Designing a minibinder against an allophanate hydrolase C-terminal domain-containing protein

A phenylalanine on one strand of the target offers its aromatic ring to the binder, amid a patch of leucine, valine and proline. The target is an allophanate hydrolase C-terminal domain-containing protein from Streptomycetaceae, and the binder is a 93-residue minibinder. All structures and binding outcomes here are computed, not measured.

Target sequence: MPRIFFNGQAMVGGPFHAKVADALIGPARTAPGYRFFSIDHSGGTDVCPGLLPDPTVDTAIEGELYDISLERLRDDVLPGEPRELELGVITLEDGSACFSMLLARGEAERGVHREITHHGGWRAYLATLGRTA

Starting binder: SKELAKIVEGKSDEEIAEEAKKLKEEKGYDSRNAEKYFELMNEMSDEEIEEFLDLLSLEGIEYVLIGMLDYAAENPDKIKENRRVLELVAERL

That phenylalanine is target F99, and binder L40, M44 and F52 all meet it. The binder's third helix lies against the strands bearing target V89 and A97, while its fourth covers target L70, L78 and L87. Each round alters the best design so far, called the parent sequence.

Round 1 makes K36R and E48T, and affinity declines in silico relative to the parent sequence. At binder position 36, arginine trades lysine's hydrogen bond to the target G95 backbone for one to target T91. Binder position 48 stays peripheral, while binder M44 loses target F99. Either substitution could be responsible, and neither is kept.

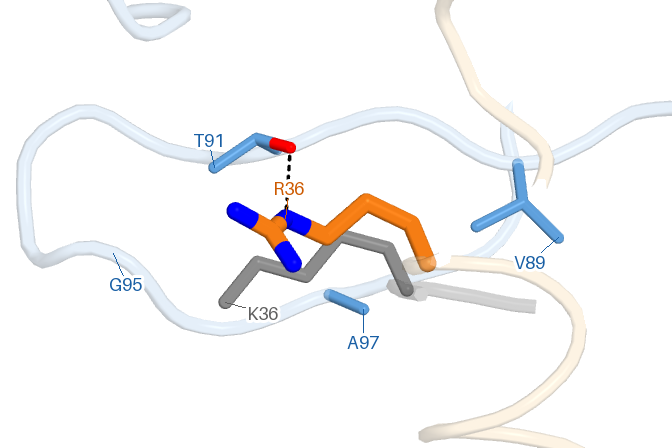
K36R near target V89, T91, G95 and A97, with the old side chain gray, the new one orange and target residues blue. Each close-up shows one of several predicted models, with close polar atoms joined by dashes; only those that persist from model to model count as bonds in the text.

Round 2 examines R32Q with L40N, and the predicted result is a large loss. Binder R32 had touched target P55, and binder L40 had nestled among target P2, V89, A97, C98 and F99. The variant cannot be placed reliably. A polar amide probably suits that greasy patch poorly, though the pair does not isolate it.

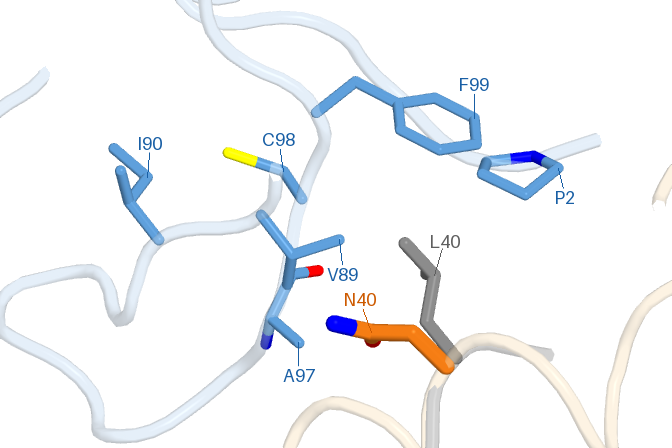
L40N, laid onto the parent's pose, among target P2, V89, A97, C98 and F99.

In round 3, after E48H and L55H, modelled binding deteriorates sharply. Binder H48 gains a hydrogen bond to target E71, but binder H55 retains only target L78, giving up R74 and L87. The more polar imidazole is plausibly a poor replacement for leucine here.

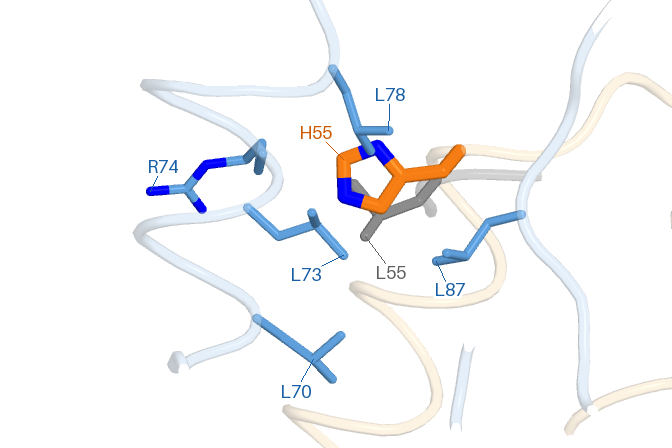
L55H beside target L70, R74, L78 and L87.

Round 4 brings R32Y and D46P, and the bottom line is that predicted binding is unaffected. The binder's new tyrosine rests against target P53 as well as P55, while binder position 46 makes no lasting contact before or after. The parent sequence stands.

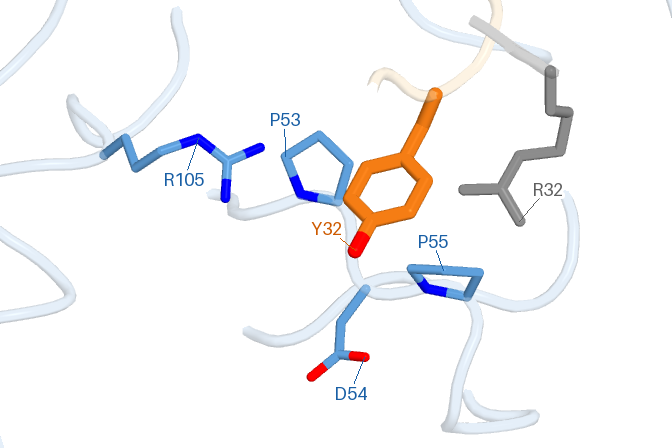
R32Y near target P53 and P55, with the old binder laid onto the new pose.

Round 5 makes Y37F and Y63K, and expected affinity is reduced. Without its hydroxyl, binder residue 37 cannot hydrogen-bond to the target V89 backbone, and it also loses target G88. Binder residue 63 exchanges contact with target R105 for a salt bridge to E86, and binder M41 reaches target F99, but these gains apparently fall short.

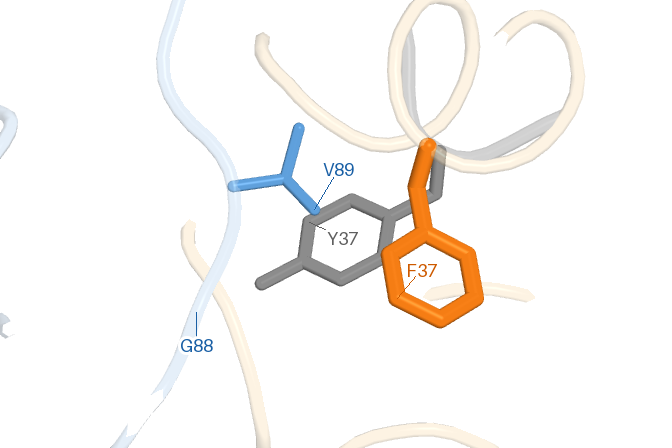
Y37F beside target G88 and V89.

In round 6, the K36Q and Y37L variant binds about as favorably as the parent sequence in simulations. The pose shifts: binder L37 meets target V89 and A97 without tyrosine's hydrogen bond, and binder L40 loses both residues. New hydrogen bonds may compensate, including binder Q36 to the target A97 backbone and binder D30 to target T91. The pair is not adopted.

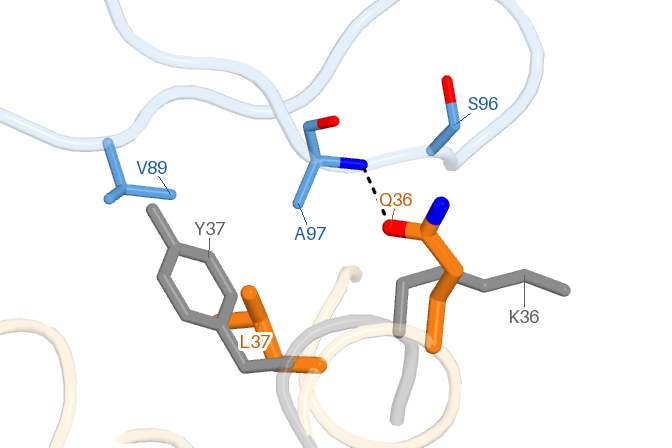
K36Q and Y37L near target V89, S96 and A97, with the old binder laid onto the new pose.

Round 7 combines Y37F with E51D, and affinity declines steeply in silico. The bond to the target V89 backbone disappears again, and the shorter binder D51 no longer holds target L70. As the pose shifts, binder R32 leaves target P55 and binder L40 leaves target A97. Both F37 variants fare poorly, although each carries another substitution.

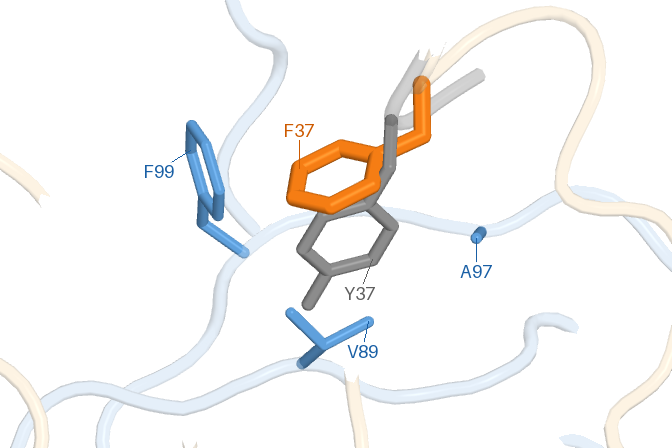
Y37F near target V89, A97 and F99, with the old binder laid onto the new pose.

Round 8 examines E39K alone, and the computed result is a loss. The glutamate had no stable contact, and the lysine merely grazes target G95. The cost may be indirect, since binder Y37 loses target G88 and its bond to the V89 backbone.

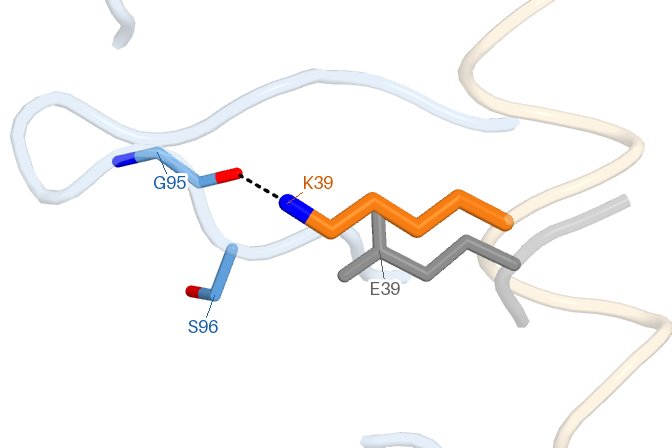
E39K beside target G95 and S96.

In round 9, after R32F, predicted binding improves. Binder F32 gives up arginine's contact with target P55 and finds no steady replacement, so its own contacts do not explain the gain. Elsewhere, binder L56 meets target E86 and binder S57 hydrogen-bonds to it, suggesting an indirect effect. R32F enters the parent sequence.

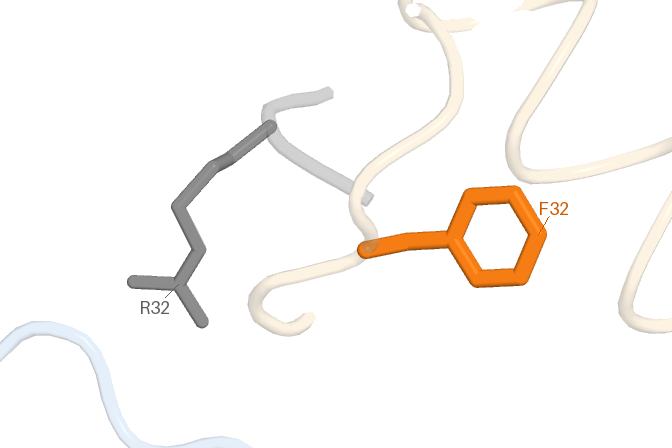
R32F, with the old binder laid onto the new pose and no target residue close enough to draw.

Round 10 brings S31T, which leaves modelled binding unaffected. Threonine's extra methyl turns a glancing touch on target P55 into a fuller contact, without evident benefit. The binder keeps serine.

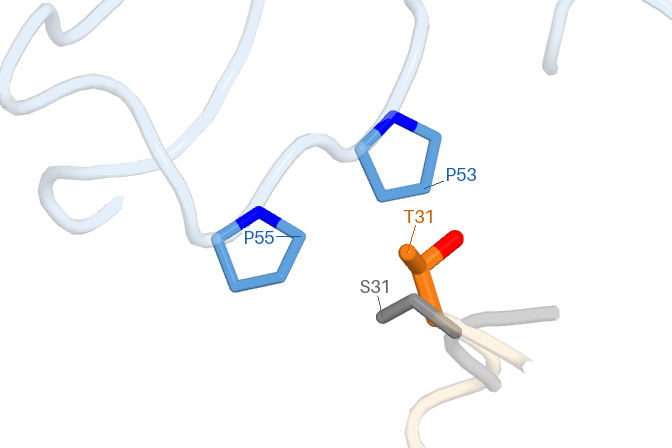
S31T beside target P53 and P55.

Round 11 makes E51D and F52R, and expected affinity is greatly reduced. No trustworthy pose emerges. In the parent, binder E51 touches target L70 and binder F52 lies against target L87 and F99. Placing a charge on that nonpolar surface is probably costly, but E51D also figured in round 7 and may contribute.

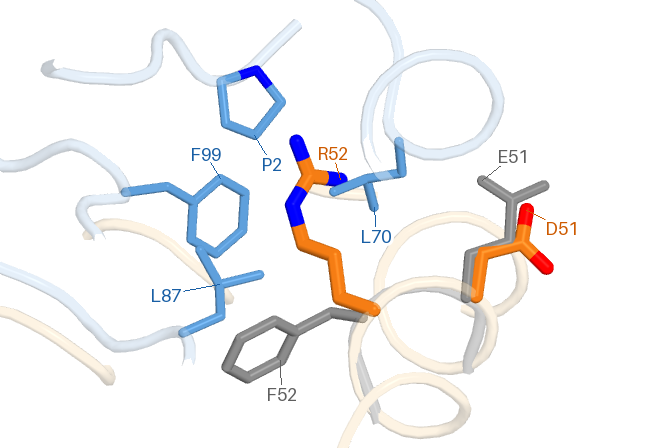
F52R and E51D, laid onto the parent's pose, near target P2, L70, L87 and F99.

In round 12, the N33Y and S57V variant binds far less favorably than the parent sequence in simulations. The substitutions remove hydrogen bonds to target T91 and E86, respectively. The bulky tyrosine settles against target P53, V89 and L102, and the pose shifts. Binder Y37 loses its backbone bond, while binder F52 and L55 leave target L87 and pick up L70 and L73. The new nonpolar contacts seem not to repay the disruption.

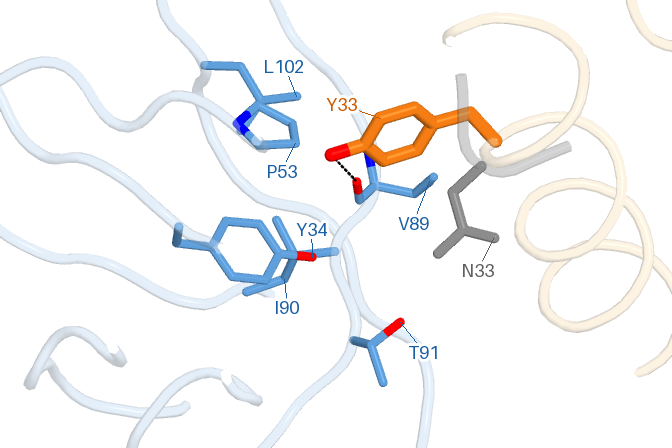
N33Y among target Y34, P53, V89, T91 and L102.

Round 13 makes E50K, and affinity in silico is on par with the parent sequence. Neither side chain engages the target steadily, which probably explains why reversing the charge matters little. It is not kept.

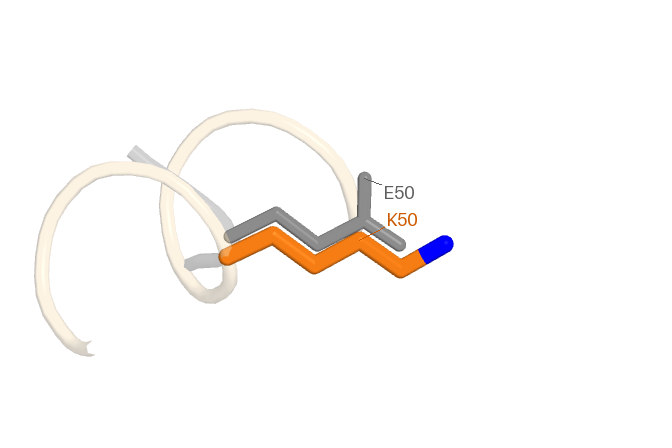
E50K, with no target residue close enough to draw.

Round 14 examines L55F with G60N, and the predicted result is parity. Binder F55 keeps leucine's partners and adds target L70 and L73. Binder N60 hydrogen-bonds to target E86 and binder E51 forms a salt bridge with target R74, while binder L56 loses target E86. Extra contacts need not bring improvement, and the parent sequence stays.

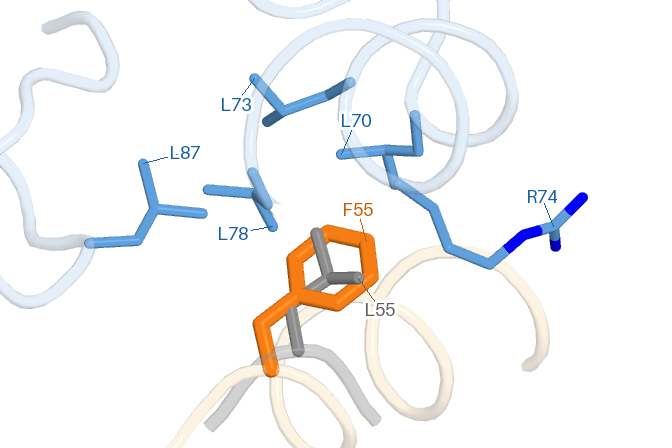
L55F among target L70, L73, R74, L78 and L87.

In round 15, after K36A and E39K, modelled binding improves. Binder A36 sits against target V89 and I90, whereas lysine had reached T91, G95 and A97. Binder K39 now lies along target S96 and A97. Hydrogen bonds appear from binder S31 to the target P53 backbone and from binder N33 to target Y34. Since E39K alone hurt an earlier parent, the small alanine may permit a closer fit that accommodates it, but the credit cannot be divided. Both substitutions are carried forward.

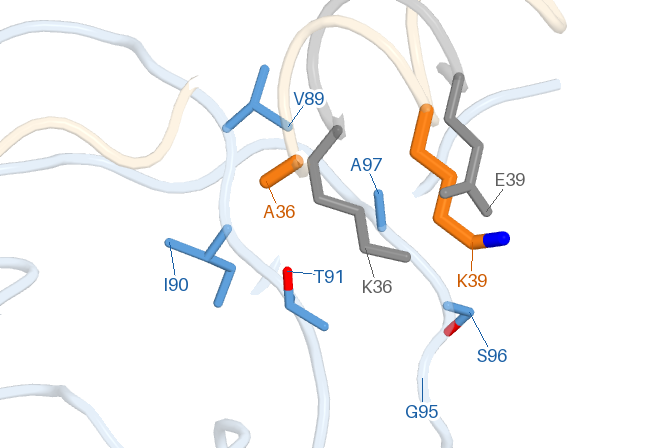
K36A and E39K beside target V89, I90, S96 and A97.

Round 16 brings K39L, and the upshot is essentially unchanged predicted binding. Leucine covers the same target S96 and A97, although binder S31 loses its backbone bond. A positive charge therefore seems dispensable here. The parent sequence retains lysine.

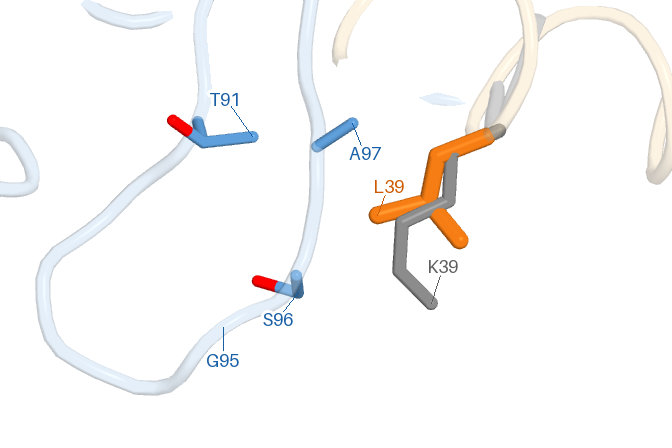
K39L near target T91, G95, S96 and A97.

Round 17 makes L40N alone, and expected affinity is reduced. Binder N40 keeps target V89, A97 and C98 but loses P2 and F99. Binder A36 and M44 lose target V89 and P2, respectively, and a new bond from binder K39 to the target G95 backbone does not make up the difference. As round 2 suggested, this position appears to need a hydrophobic side chain.

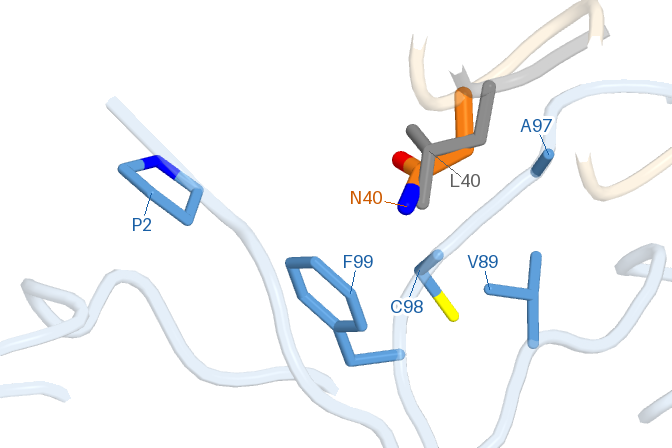
L40N among target P2, V89, A97, C98 and F99.

The best design overall comes from round 15. It carries R32F, K36A and E39K, has a confidently modelled interface, and is predicted to bind far better than the start.

Final binder: SKELAKIVEGKSDEEIAEEAKKLKEEKGYDSFNAEAYFKLMNEMSDEEIEEFLDLLSLEGIEYVLIGMLDYAAENPDKIKENRRVLELVAERL

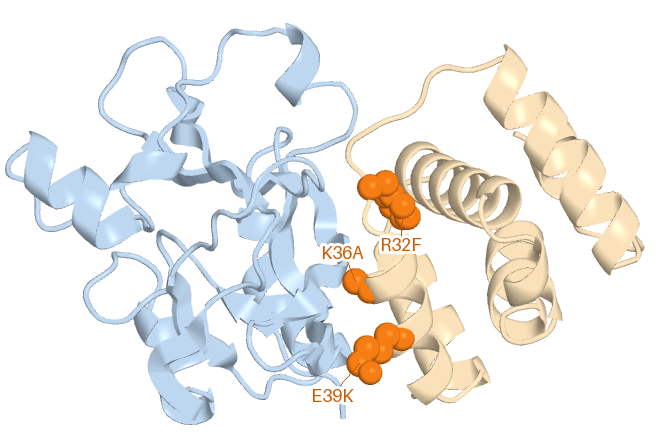
The whole final complex, with the target pale blue, the binder pale orange and the side chains that differ from the start as orange spheres.

For this target, the predictions favor a hydrophobic center: binder L40 against target P2, V89 and F99, binder F52 against target L87 and F99, and leucine, or perhaps phenylalanine, at binder position 55 against target L78 and L87. Around it they favor hydrogen bonds from binder Y37 to the target V89 backbone and from binder N33 to target Y34 and T91, although binder L37 is tolerated alongside Q36 in a shifted pose. On the binder they also favor phenylalanine at 32, alanine at 36 paired with lysine or leucine at 39, and retaining glutamate at 51. They argue against asparagine at 40 and, on the evidence of paired substitutions only, against polar or charged residues at 52 and 55, phenylalanine at 37, and a bulky ring at 33 combined with valine at 57.